# Tuning an antibody Fv against an HMA domain

The target is an HMA (heavy-metal-associated) domain-containing protein from Actinomycetes.

Target sequence: MTTTVNVAGMTCGHCVSSVKEELAEVPGVTAVDVDLHSGGVSPVTIESSRELAPAEITEAVAEAGYSVA

The starting Fv, heavy chain (HC) then light chain (LC): VH: EVQLVESGGGLVQPGGSLRLSCSASGFIFSIHRMHWVRQVPGKGLVWISFTNLFGSNTAYADSVRGRFIISRDNAKNTLYLEMNNLRGEDTAVYYCARGQQRAFDWGQGTLVTVSS VL: DIQLTQSPDSLAVSLGERATINCKSSQSLAGRDPEIQRLNWYQQRPGQPPRLLIHWGDIRASGVPDRFSGSGFGTDFTLTITSLQAEDVAIYYCQQSLTRPSTFGQGTKLEIK

The site spans two helices, one carrying His14, Ser17, Ser18, Glu21, Glu22 and Glu25, the other Ala55, Glu59, Ala62, Glu63 and Ala64, followed by a loop at Gly65. Binder residues are marked HC or LC, and unmarked residues are the target's. Numbering is sequential along each chain.

All structures and binding changes here are computed, not measured. Each round edits the incumbent, the best design so far, and is judged against it.

## Round 1: HC L53F / LC R32V

HC L53F / LC R32V is predicted to leave binding about unchanged. HC Phe53 does what the leucine did, resting against Ala55 and Glu59 with a backbone hydrogen bond to the latter, though HC Phe54 loses Ala55. LC Val32 still meets Glu21, without the arginine's backbone hydrogen bond. The starting design remains the incumbent.

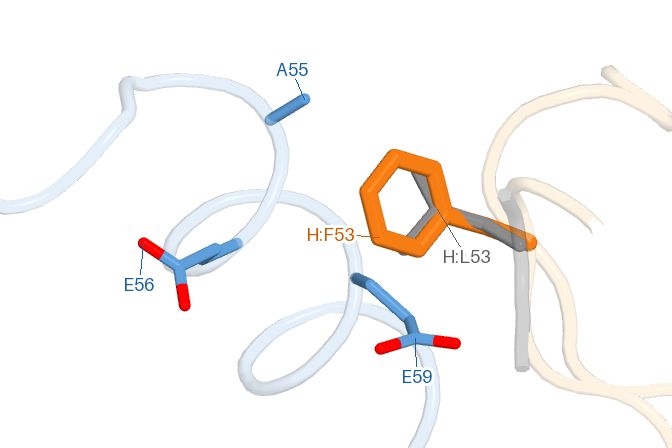
HC L53F beside Ala55, Glu56 and Glu59, with the old side chain gray, the new one orange and target residues blue. Here and below, any dashes link polar atoms that lie close in one sampled model; the description keeps to bonds found in a majority of the models.

## Round 2: HC G99S/Q100V / LC E35I

With HC G99S/Q100V / LC E35I, the model expects a better binder. HC Ser99 hydrogen-bonds to Glu63, which the glycine only grazed, while HC Val100 stays as peripheral as the glutamine. LC Ile35 keeps the contact with His14 and adds a backbone hydrogen bond to it. The new bonds, or shedding a negative charge near an acidic site, could explain the gain. All three edits carry forward.

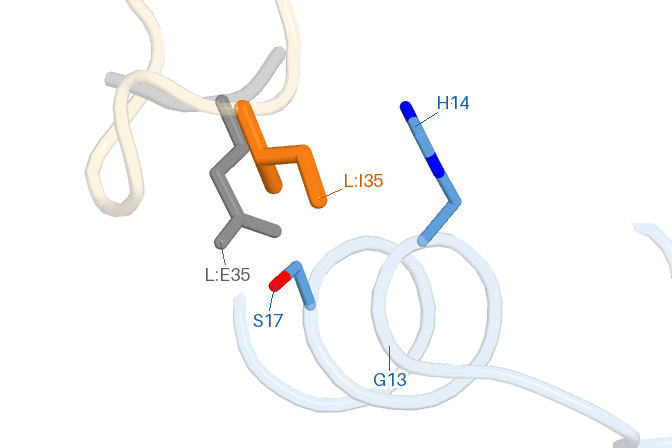
LC E35I with Gly13, His14 and Ser17.

## Round 3: HC R33Y/S99R

The HC R33Y/S99R variant is predicted to bind far less avidly than the incumbent. HC Arg33 formed salt bridges with Glu22 and Glu59, linking both helices; tyrosine reaches only Glu59, through a hydrogen bond and packing. HC Arg99 ion-pairs with Glu63, but HC His32 loses Ala62 and HC Leu53 loses its bond to Glu59. Moving the positive charge apparently cannot replace the original network.

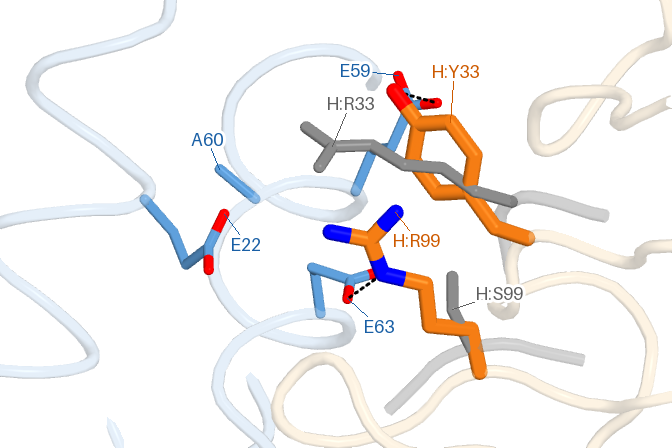
HC R33Y/S99R among Glu22, Glu59, Ala60 and Glu63.

## Round 4: LC D33Q/I36T

For LC D33Q/I36T, predicted binding falls sharply. LC Gln33 touches Ser17 without the aspartate's hydrogen bond. LC Thr36 trades the isoleucine's packing against Ser17 and Ser18 for a hydrogen bond to Glu21, and LC Ile35 loses its bond to His14. The loop's fit along this helix probably suffers.

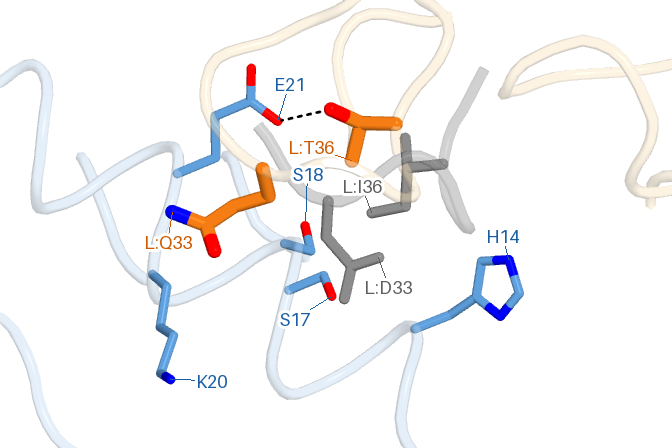
LC D33Q/I36T with His14, Ser17, Ser18, Lys20 and Glu21.

## Round 5: HC Q101R

HC Q101R gives a better predicted binder and becomes the incumbent. The main-chain hydrogen bond with Glu63 survives, while the side chain shifts its hydrogen bond from the backbone of Ala64 to that of Gly65. LC Arg32 also picks up a backbone bond to Glu21. HC Arg101 makes no salt bridge, so its benefit may come from reach and a charge that suits the helix's C-terminal end.

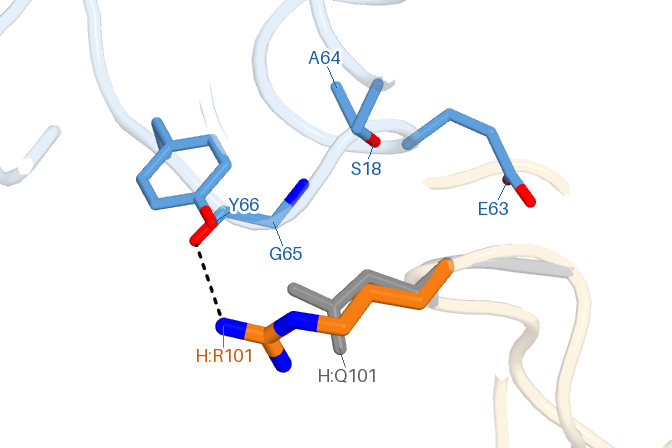
HC Q101R with Ser18, Glu63, Ala64, Gly65 and Tyr66.

## Round 6: HC N52S

The HC N52S variant is expected to bind about as well as the incumbent. Asparagine and serine both merely brush Glu59. Neighbouring HC Leu53 loses its backbone bond to that glutamate at no evident cost, and the edit is not kept.

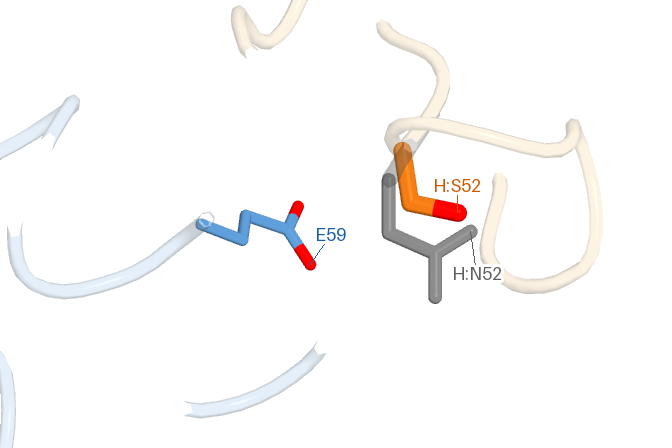
HC N52S near Glu59.

## Round 7: HC F54Y

HC F54Y moves predicted binding in neither direction. Either ring leans against Ala55, and the added hydroxyl finds no partner on the target, so the incumbent stands.

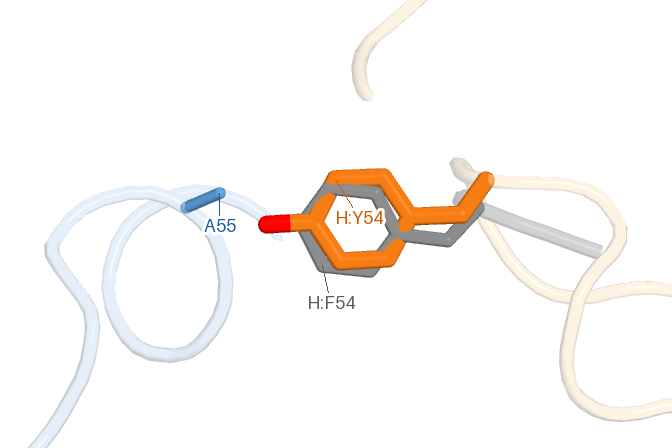
HC F54Y beside Ala55.

## Round 8: HC L53V / LC D33E/R38K

HC L53V / LC D33E/R38K is computed to be a poorer binder. HC Val53 holds Glu59 but no longer reaches Ala55. LC Glu33 keeps the aspartate's charge yet loses the Ser17 hydrogen bond, suggesting that length matters. LC Lys38 pairs only with Glu21, where arginine also engaged Glu22, and HC Arg102 loses its bridge to Glu21. A new HC Arg33 bridge to Glu63 evidently does not compensate.

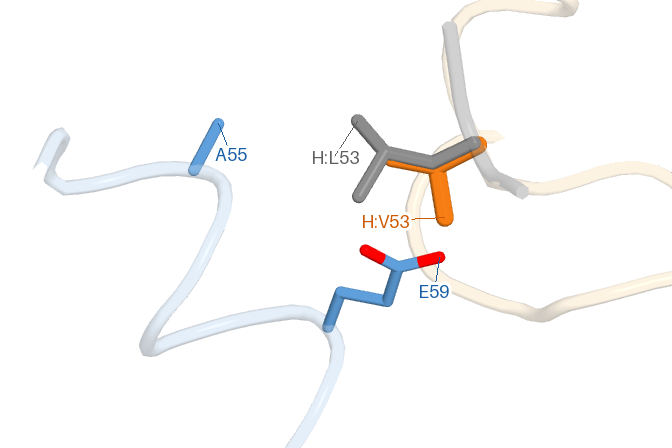
HC L53V with Ala55 and Glu59.

## Round 9: HC R33K / LC W56N

The HC R33K / LC W56N variant is modelled as binding much more weakly. HC Lys33 lies against Glu59 but forms neither of the arginine's salt bridges, so charge alone seems insufficient. LC Asn56 hydrogen-bonds to His14 but gives up the tryptophan's contact with Ser18. HC Arg102 again loses Glu21. Either edit could account for the drop.

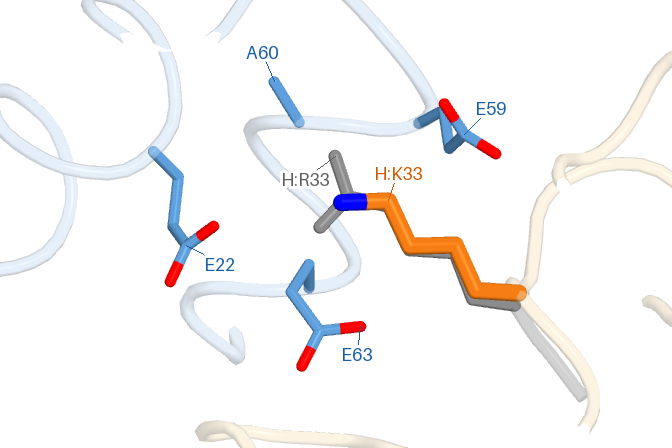
HC R33K among Glu22, Glu59, Ala60 and Glu63.

## Round 10: HC L53S/F54L

With HC L53S/F54L, predicted binding rises, and both edits carry forward. HC Ser53 gives up Ala55 but adds a side-chain hydrogen bond to Glu59 alongside the backbone one. HC Leu54 covers Ala55 as the phenylalanine did. A small hydroxyl donor suits a carboxylate, making the serine the likelier contributor, though neither edit is tested alone.

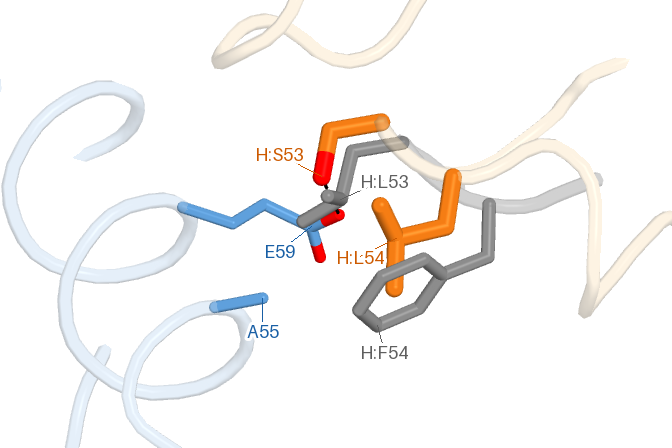
HC L53S/F54L with Ala55 and Glu59.

## Round 11: HC H32W/R101Y / LC I35T

HC H32W/R101Y / LC I35T yields a poorer predicted binder than the incumbent. HC Trp32 meets Ala62 as histidine did, but HC Ile31 loses that contact. HC Tyr101 keeps the main-chain bond with Glu63 and lies over Ala64 and Gly65, without the arginine's hydrogen bond to Gly65. LC Thr35 swaps packing and a backbone bond to His14 for a side-chain bond. Several salt bridges also rearrange, obscuring the cause.

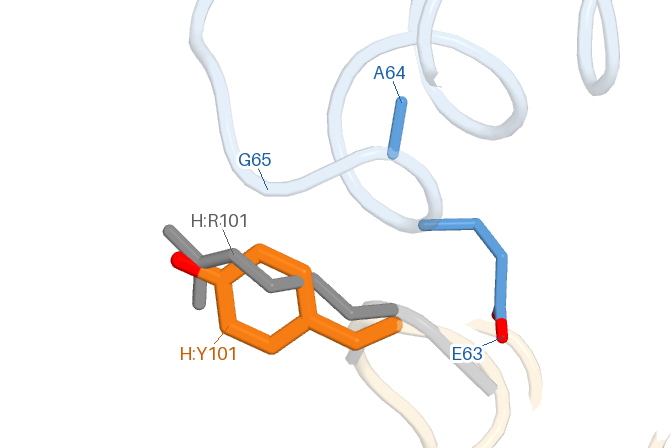
HC R101Y with Glu63, Ala64 and Gly65.

## Round 12: LC I35E/I36K

The LC I35E/I36K variant is expected to bind less avidly. Restoring LC Glu35 all but removes its contact with His14. LC Lys36 gains a hydrogen bond to Ser17 and a salt bridge to Glu21, but loses the isoleucine's packing. LC Arg32 lets go of Glu21, and HC Arg101 loses its Gly65 bond. The new polar contacts seem a poor exchange for nonpolar fit.

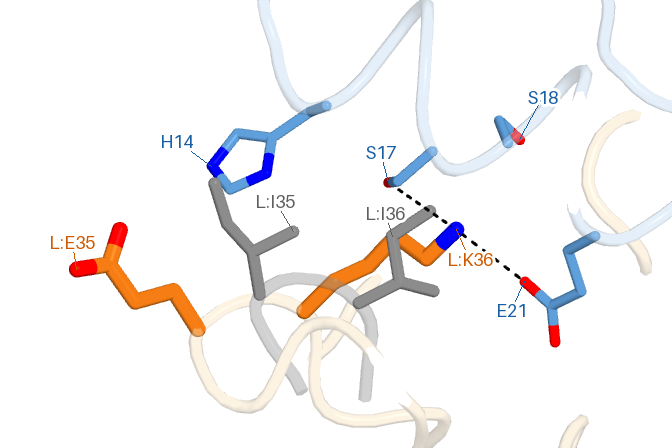
LC I35E/I36K with His14, Ser17, Ser18 and Glu21.

## Round 13: HC S99K / LC D33H

For HC S99K / LC D33H, the prediction is a steep decline. HC Lys99 scarcely reaches Glu63 despite its complementary charge, forfeiting the serine's hydrogen bond. LC His33 touches Ser17 without bonding to it. HC Arg102 also loses its backbone bond to Glu63, and LC Arg32 loses Glu21. Both edited positions appear to suit short polar side chains.

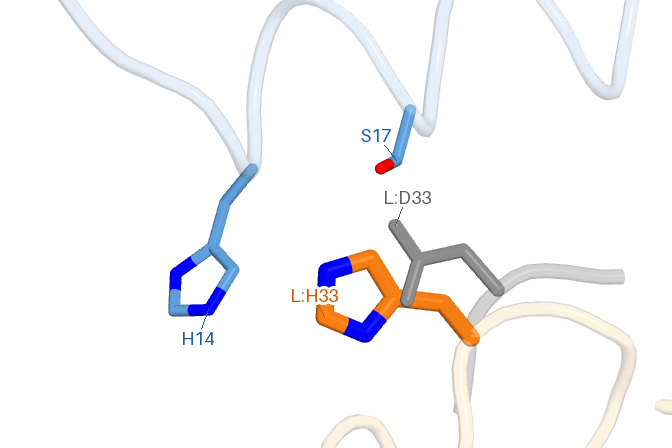
LC D33H with His14 and Ser17.

## Round 14: HC R33K/R102N / LC I35T

HC R33K/R102N / LC I35T is predicted to be a far poorer binder. HC Lys33 again makes no salt bridge. HC Asn102 retains the backbone bond to Glu63 but abandons the bridges to Glu21 and Glu22, and LC Thr35 only skims His14. Stripping so much ion pairing from the glutamate cluster is the most plausible cause.

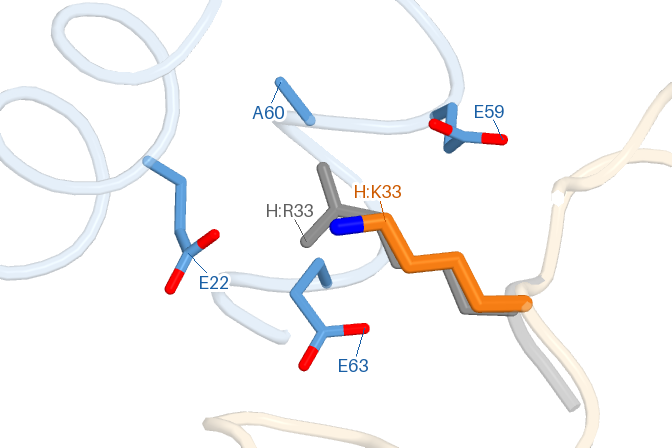
HC R33K with Glu22, Glu59, Ala60 and Glu63.

## Round 15: HC V100H/R102H / LC I36N

The HC V100H/R102H / LC I36N variant is computed to bind much less avidly. HC His100 gains contact with Gly65, but HC Arg101 loses its hydrogen bond there. HC His102 hydrogen-bonds to Glu22 in place of the arginine's salt bridges. LC Asn36 bonds to His14 and Ser17, surrendering the isoleucine's packing on the serines. Added hydrogen bonds apparently cannot repay the lost charge and packing.

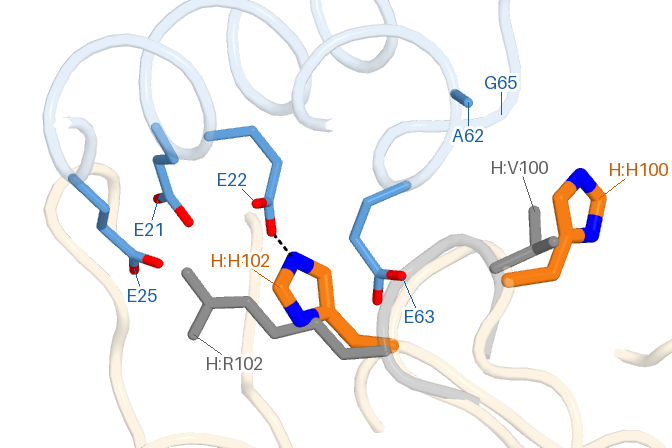
HC V100H/R102H with Glu21, Glu22, Glu25, Ala62, Glu63 and Gly65.

## The final design

The round 10 design is the best overall, carrying HC L53S/F54L/G99S/Q100V/Q101R / LC E35I. It is predicted to bind far better than the start, with a confidently modelled interface.

Final sequence: VH: EVQLVESGGGLVQPGGSLRLSCSASGFIFSIHRMHWVRQVPGKGLVWISFTNSLGSNTAYADSVRGRFIISRDNAKNTLYLEMNNLRGEDTAVYYCARSVRRAFDWGQGTLVTVSS VL: DIQLTQSPDSLAVSLGERATINCKSSQSLAGRDPIIQRLNWYQQRPGQPPRLLIHWGDIRASGVPDRFSGSGFGTDFTLTITSLQAEDVAIYYCQQSLTRPSTFGQGTKLEIK

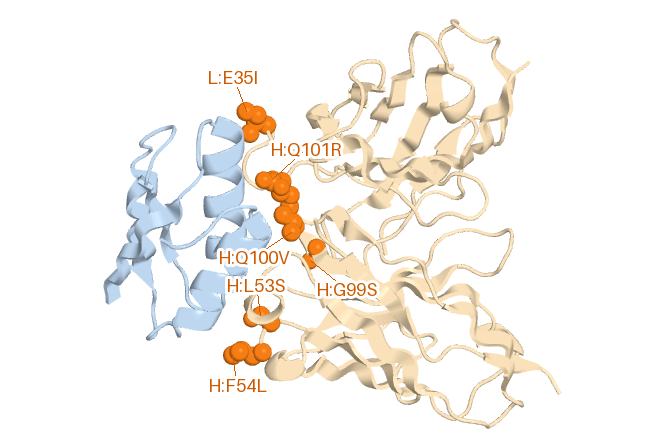
The final complex, target pale blue and binder pale orange, with side chains that differ from the start as orange spheres.

## What this target wants

The predictions favor arginines facing the glutamate cluster: HC Arg33 for Glu22 and Glu59, and HC Arg102 and LC Arg38 for Glu21 and Glu22. HC Arg101 adds a hold on the backbone of Gly65, and is the only improvement isolated by a single edit.

They also favor short hydrogen-bonding side chains, with HC Ser53 at Glu59, HC Ser99 at Glu63 and LC Asp33 at Ser17. The patch around His14, Ser17 and Ser18 appears to prefer nonpolar cover from LC Ile35, LC Ile36 and LC Trp56. HC positions 52 and 54 look more tolerant.

The changes to avoid, on these predictions, are lysine or neutral residues in place of the bridging arginines, long basic side chains at HC 99, larger residues at LC 33 and polar replacements for the two LC isoleucines. Each was tested alongside other edits, so its individual cost remains an inference.